Substitutions in a minibinder against ZapA

The target is the cell division protein ZapA from Ferroacidibacillus organovorans.

Target sequence: MDSDPRKRVQVEIFGHSYQVRGSNDPERVIRLAERVDQAMNRIFEQHPRLDSHALAVLAALNFAEEYDALETEYDALLEALERDAGIVKKEEESKG

Starting binder sequence: PRRRRRRRYVFEFELGGDDGEEFIIEIEADDDDEDADDFVLLAGVLFVLLLARDAGDPDAFRFALDFFFFLFREFARRRREEEEEEE

Predicted starting complex, target first:
Amino acid sequence: MDSDPRKRVQVEIFGHSYQVRGSNDPERVIRLAERVDQAMNRIFEQHPRLDSHALAVLAALNFAEEYDALETEYDALLEALERDAGIVKKEEESKG
Amino acid sequence: PRRRRRRRYVFEFELGGDDGEEFIIEIEADDDDEDADDFVLLAGVLFVLLLARDAGDPDAFRFALDFFFFLFREFARRRREEEEEEE
């Protein structure tokens, strides 16, 4: 199984099947698909009359919120590294 | 009734800085149910978004998020055009 050059993993997200190829870690693919499925099912349980497009948007916003928190910490780290690295960021819009 | 044309959507993308993993996600959708196809595509892009986050690839994550909302707006525009045509 692991020696197959085109590893195939079939996952289900909210009742629909997706075929995924190319991953070197099929367990990761399965785990992440389950996270999307769980997020969608959680939203559906709370709002069972929501149409499917709105359901997808709410799931996207949940994941985007996680990204926004990470980006804030990442930007702070980048600023500190630029200050200490001696590769001085040129005087840009920070003066505006 | 016979089987109508099916659409196959293929997403090819590369994730991960060091590993550079290449992913191919294939989705078979029923051409006759555009609303169900829209949802399947949107959910597939959410899956790509989580793959990008897990890979620690913030550029791919932002791209997938932007692509998700691009598709959402395109699908909303198509539905609006269909409503106008019916009138």

All structures and changes in binding described here are computational predictions, and none is an experimental observation.

Step 1 makes the substitution E22A in the binder's second strand, and it is predicted to destabilize the complex. E22 only grazes target R21 and G22, and the alanine variant cannot be placed on the target with confidence. Such light contacts do not explain the loss, although alanine's weak preference for strands may contribute. The starting design remains the incumbent, the best so far, on which the next substitution is made.

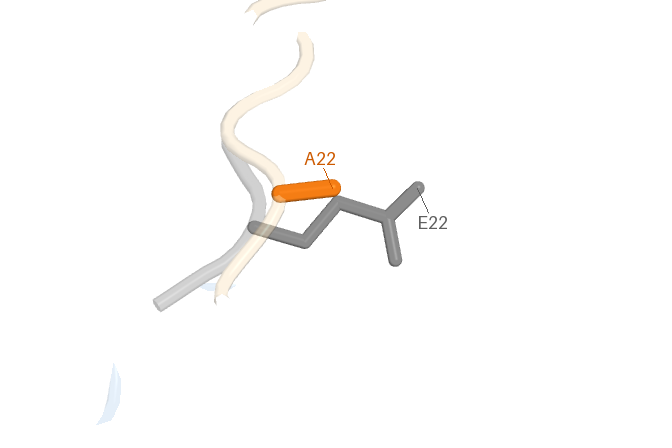
E22A laid onto the earlier design's pose, with the old side chain gray and the new one orange; target residues, blue in close-ups, are too distant to be drawn here. Each close-up shows one of several predicted models, with close polar atoms joined by dashes; a bond that most other predictions lack is treated as absent in the text.

Step 2 introduces I27F farther along the same strand, and predicted affinity is higher. Both side chains rest against Y18 on a target strand, so the larger aromatic ring plausibly covers the tyrosine better than isoleucine does. The gain comes even though binder A43 loses its contact with target M40. I27F is carried forward.

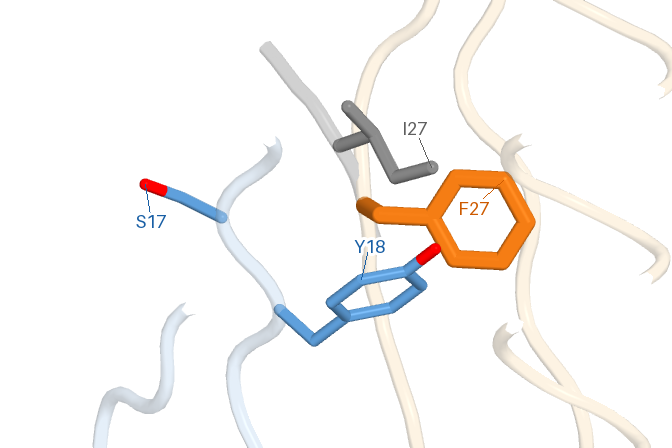
I27F with target S17 and Y18.

Step 3, V40R in the binder's first helix, is favored by the calculation. Like valine, arginine lies against target H16 and Y18 and hydrogen-bonds to Y18 through its backbone, but its longer side chain also reaches the backbone of target S17. Elsewhere, binder D35 replaces D38 in hydrogen-bonding to target H53, binder R53 meets target Y67, and binder L42 leaves target A56. The bond to S17 may help, though these wider shifts could matter too. V40R joins the incumbent.

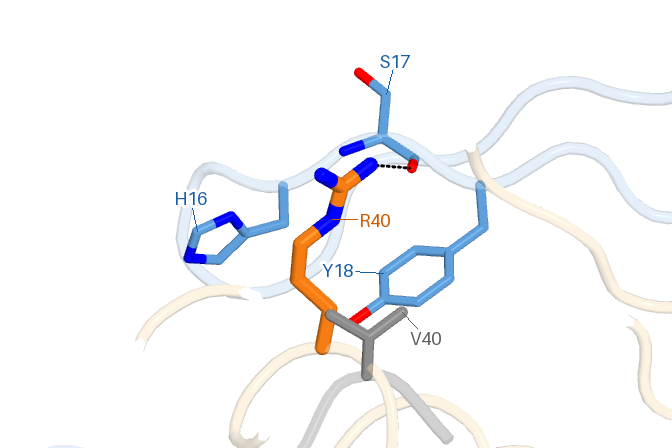
V40R with target H16, S17 and Y18.

Step 4 tries E22D, which leaves predicted affinity about the same. The shorter acid skims target R21 and G22 just as glutamate does, and a new contact between binder L46 and target F63 brings no evident benefit. Side-chain length seems to matter little between these two acids. The incumbent keeps E22.

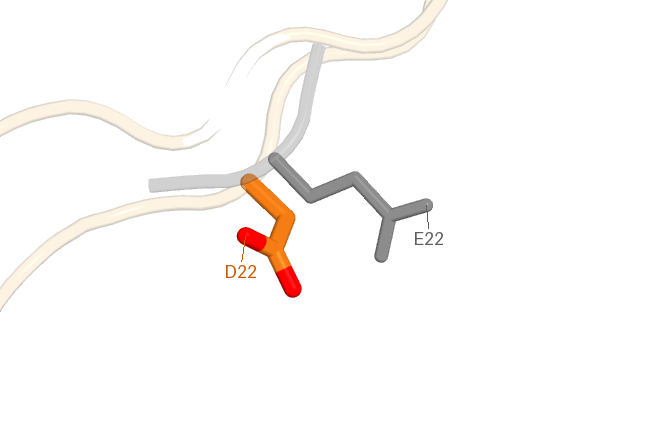
E22D, with no target residue near enough to be drawn.

Step 5 places F69K in the binder's second helix and is predicted to be very harmful. F69 sits against target V57, whereas the lysine variant has no reliable bound arrangement. The likely cost is that a charged group, which prefers water, replaces a ring covering a nonpolar patch. F69 stays.

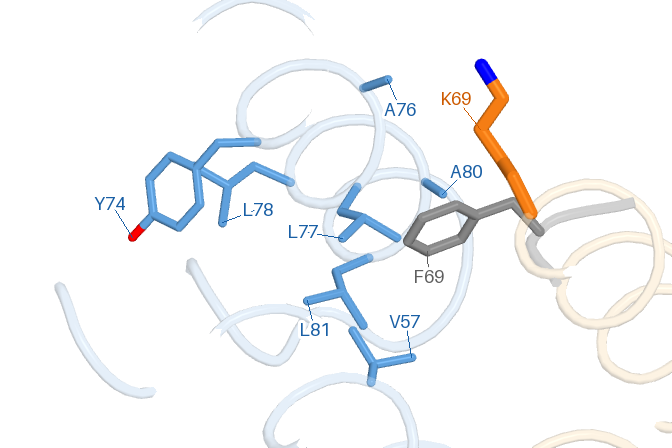
F69K with target residues including V57, Y74, L77 and L78.

Step 6 combines F23Q, F39N, L65I and E84Y, and the calculation strongly disfavors the set. In the incumbent, F39 of the first helix nestles among target F14, H16, M40 and S52. Binder F23 makes only glancing contacts, L65 touches target L70, and E84 has no consistent partner. The variant's placement is uncertain. Putting a small polar amide in the largely nonpolar site of F39 is the most plausible cause, but its effect is not isolated. None of the set is kept.

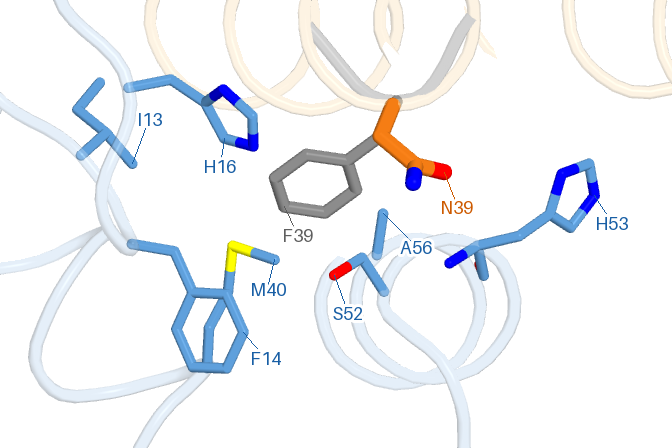
F39N with target residues including F14, H16, M40 and S52.

Step 7 pairs I24T with F72H, and together they are predicted to stabilize the complex. Binder T24 retains the backbone-to-backbone hydrogen bond with target R21 that helps pair the two proteins' strands. It gives up packing against R21 and gains a hydrogen bond to target R6. In the second helix, H72 still touches target V57 but loses the phenylalanine's contact with target H53.

Binder L46 and D54 also gain packing against target F63 and R28, respectively, while binder R40 loses its bond to target S17, so that bond appears dispensable. Threonine suits a strand with polar neighbors, but either substitution could account for the gain. Both are carried forward.

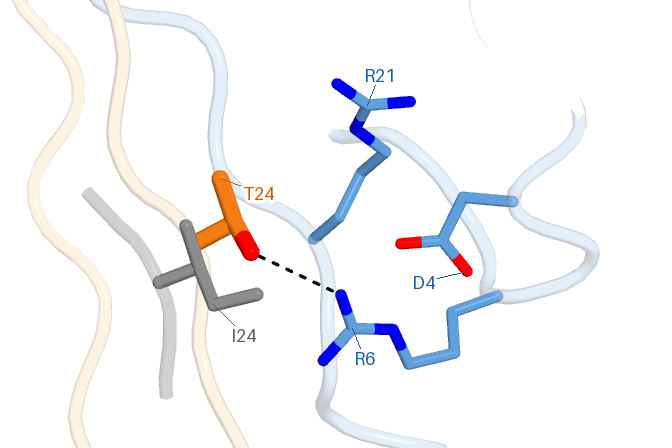
I24T with target D4, R6 and R21.

Step 8, E22I, is predicted to be harmless, with no clear gain. Binder position 22 now hydrogen-bonds to target R6 through its backbone, which isoleucine can do as well as glutamate. The negative charge therefore seems unnecessary, and its removal is unlikely to explain step 1. The incumbent is unchanged.

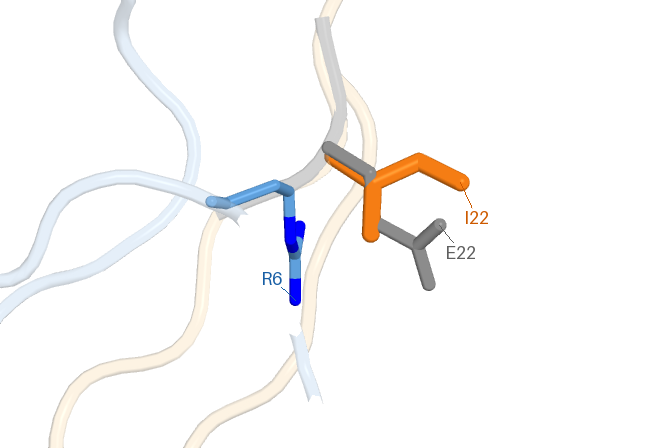
E22I with target R6.

Step 9 brings E22I together with G44A, V45Y and P58A, and predicted affinity is higher. I22 preserves the backbone bond to target R6. In the first helix, A44 presses against target Y18, which glycine hardly reached, while position 45 has no lasting target contact as either valine or tyrosine. In the second helix, A58 only brushes target Y67 and E71, where proline had packed against Y67.

G44A is an attractive explanation, since a methyl group can both fill a small gap and favor a helix. Only E22I has been tested alone, however, so the credit cannot be assigned. All four enter the incumbent.

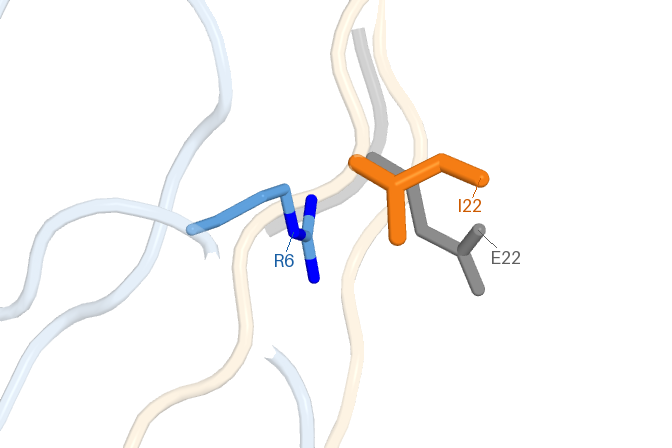
E22I beside target R6.

Step 10 makes E26L, A43L, D54G and F69W, a combination predicted to be harmful. Binder L26 keeps its backbone pairing with target Q19 and packs against it, but loses the salt bridge to target R21. G54 gives up both a salt bridge to target R28 and contact with target L32. L43 now reaches target I13, H16 and M40, while binder L46 loses M40, and W69 covers the same target V57, A60 and L61 as before. The lost charge pairs and a flexible glycine in the helix may outweigh the added packing. The incumbent stands.

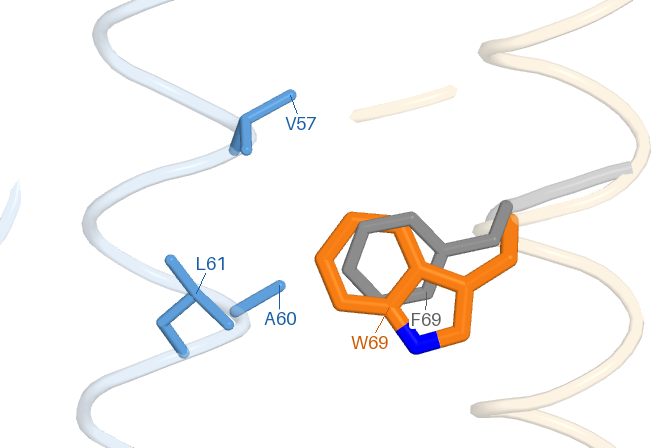
F69W with target V57, A60 and L61.

Step 11 tests E26L, L51F, D54R and F69Y, and predicted affinity is much lower. No dependable bound structure emerges, so only the old contacts offer clues. The set removes the acids paired with target R21 and R28, and puts a positive charge near R28. It also enlarges the side chain against target L32 and adds a hydroxyl by the nonpolar target V57, A60 and L61. Repulsion, crowding and burial of a polar group could each contribute. The set is dropped.

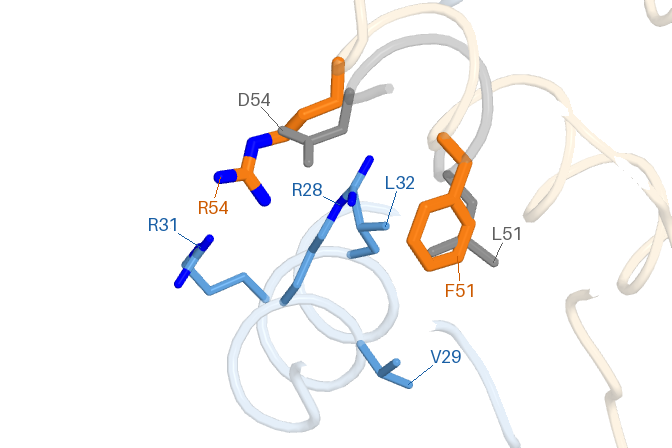
D54R and L51F with target R28, V29, R31 and L32.

Step 12, comprising F27V, L42W, A44V and L49I, is predicted to destabilize the complex greatly. In the incumbent, F27 and A44 both touch target Y18, L42 meets target H53, and L49 meets target A60. How the variant would sit is unresolved. It loses a ring beside Y18, adds bulk at positions 42 and 44, and puts two beta-branched residues, generally less suited to helices, into the first helix. Any of these might spoil the fit, and none is retained.

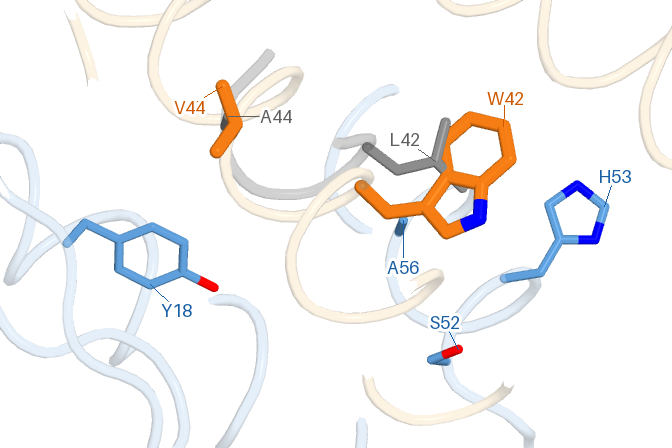
L42W and A44V with target Y18, S52, H53 and A56.

Step 13 introduces P1N, F11I, F47L and E82A, and the calculation favors them. Only position 47, in the first helix, is in steady contact with ZapA. Phenylalanine there touches target I13, V20, V29, L32 and A33, while leucine keeps I13, L32 and A33. A smaller hydrophobic group may settle more easily between the target's strands and helix despite reaching fewer residues. The other substitutions could also act indirectly through the binder's fold. This variant becomes the incumbent.

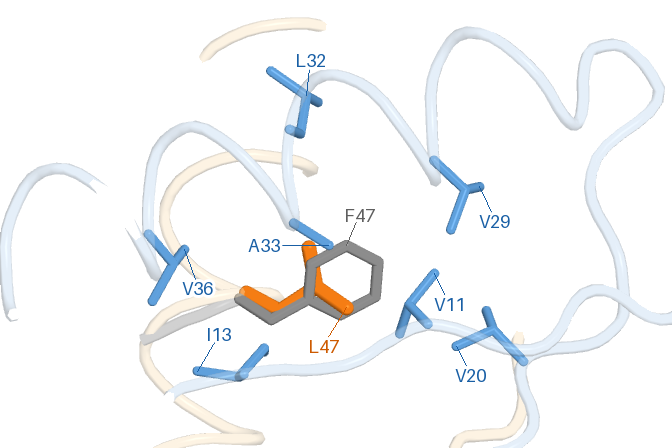
F47L with target residues including I13, V20, V29, L32 and A33.

Step 14 applies I22E, T24I, D37A and R40A, with essentially no change in predicted affinity. Binder E22 adds a salt bridge to target R6, and I24 regains packing against target R21. A40 stops packing against target Y18 but still touches target H16. All three keep their backbone hydrogen bonds, and position 37 has no regular partner either way. Gains and losses may cancel, or each may be small. The incumbent is retained.

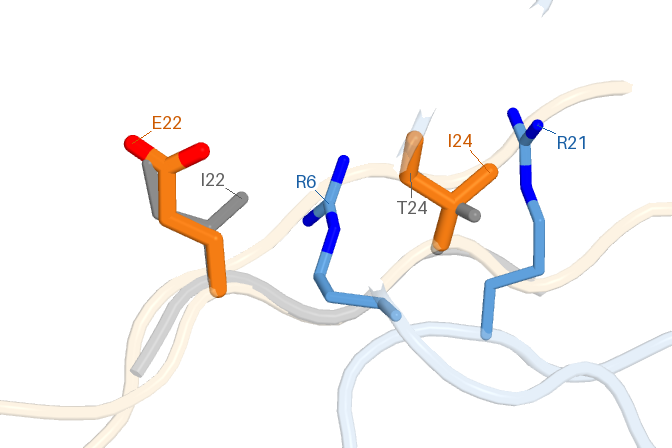
T24I and I22E with target R6 and R21.

Step 15 tries I22T, R40M, R53A and D54E, which the calculation neither favors nor disfavors. T22 keeps the backbone bond to target R6, and M40 reproduces arginine's contacts with target H16 and Y18, suggesting that these need no charge. A53 still touches target Y67, but sheds both a salt bridge to target E66 and an unfavorable approach to the positive target R35. E54 moves its salt bridge from target R28 to R31. These look like even trades, and none is adopted.

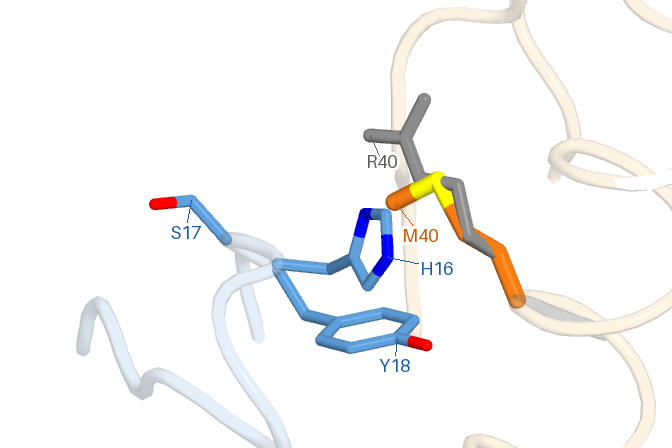
R40M with target H16, S17 and Y18.

Step 16 combines I22K, T24W, R53P and L65F and is predicted to be severely harmful. The variant finds no convincing position on ZapA. Before the change, binder 22 and 24 make backbone bonds to target R6 and R21, R53 engages target E66 and Y67, and L65 lies against target A64. Proline lacks the amide hydrogen used in helical bonding and may distort the first helix. A lysine near target R6 and the two bulkier rings are also possible causes. The set is discarded.

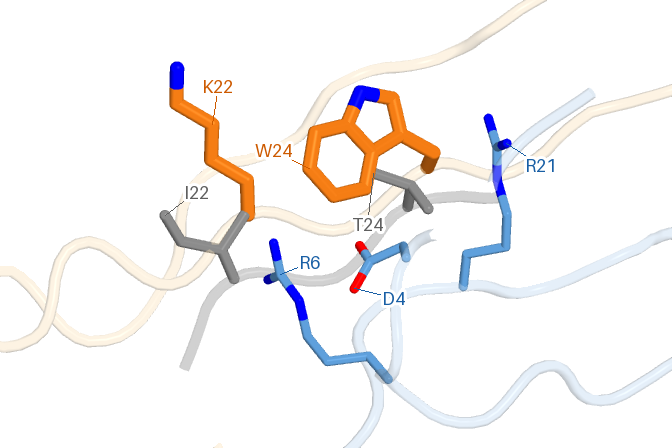
T24W and I22K with target D4, R6 and R21.

Step 17 pairs R53A with R73E, and predicted affinity holds about level. Binder position 73 has no persistent target contact with either charge. A53 again keeps target Y67 while losing both the attraction to target E66 and the repulsion from target R35, consistent with the two roughly offsetting each other. The incumbent keeps both arginines.

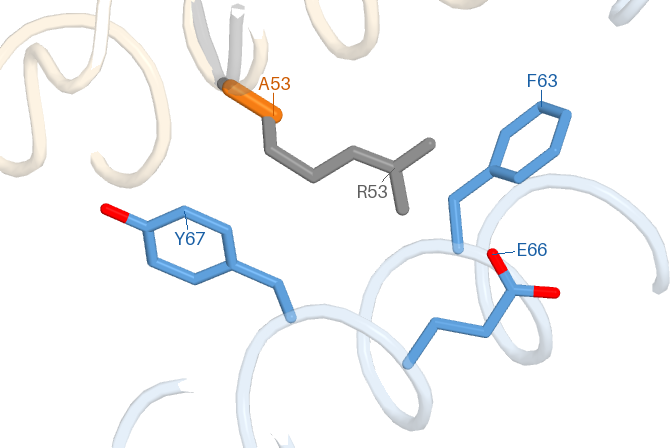
R53A with target F63, E66 and Y67.

Step 18 makes E21P, I25M, R40L and A43G, and the calculation disfavors the group. Binder E21 lies against target G22, hydrogen-bonds to the backbone of target S23 and N24, and forms a salt bridge with target R28. Proline retains only a faint touch on G22, and neighboring binder I22 loses its bond to target R6. M25, L40 and G43 have the same contacts as their predecessors. The lost polar network is thus the likeliest cause, although glycine may also weaken the helix. The incumbent stays.

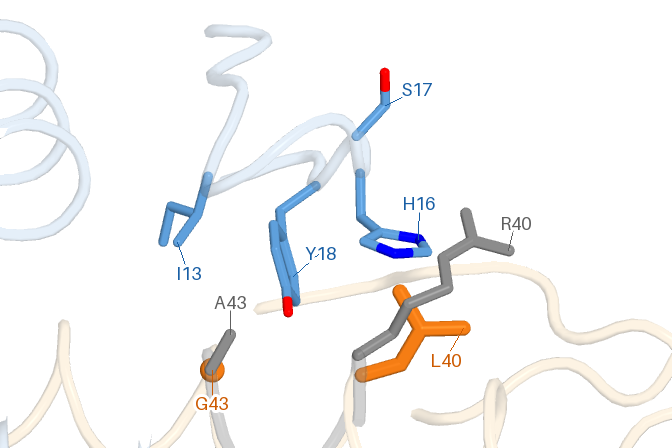
R40L and A43G with target I13, H16, S17 and Y18.

The best design overall is the incumbent from step 13, carrying P1N, F11I, E22I, I24T, I27F, V40R, G44A, V45Y, F47L, P58A, F72H and E82A. Its predicted affinity is much higher than that of the starting design, and its interface is modelled with confidence.

Final binder sequence: NRRRRRRRYVIEFELGGDDGEIFTIEFEADDDDEDADDFRLLAAYLLVLLLARDAGDADAFRFALDFFFFLHREFARRRREAEEEEE

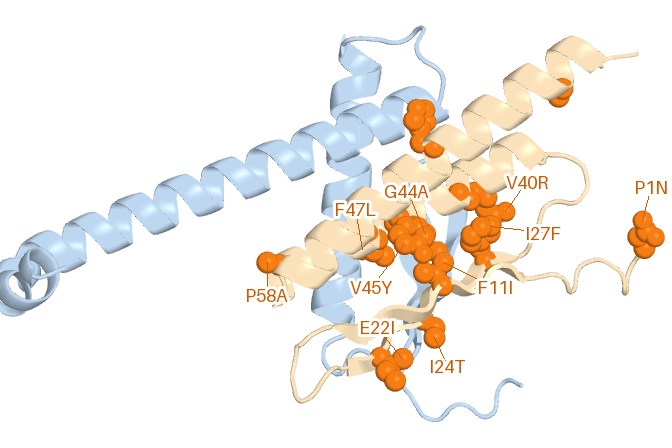
The whole final complex, with the target pale blue, the binder pale orange and the side chains that differ from the start as orange spheres.

The predictions favor a binder that pairs a strand with ZapA's own and covers the neighboring nonpolar surface with two helices. Binder positions 24 and 26 supply backbone hydrogen bonds to target R21 and Q19, while position 22 accepts several side chains, though alanine is disfavored. Target Y18 is surrounded by binder I25, F27, R40 and A44. There, phenylalanine is preferred to isoleucine at 27 and arginine to valine at 40, although methionine and alanine at 40 are tolerated in combinations.

The helices call for hydrophobic side chains of fitting size. Binder F39 sits by target F14 and M40, binder leucines 46, 47, 50 and 51 cover the surface around target L32, V36 and F63, and binder F61, L65, F68 and F69 follow the target helix from A56 to Y67. At the rim, the favored designs keep acids at binder 21 and 54 near target R28.

The clearest thing to avoid is lysine in place of binder F69. With less certainty, because they are tested only in groups, the predictions also argue against a small polar residue at 39, proline at 21 or 53, extra bulk at 42 and 44, and removal of the acids facing the target's arginines.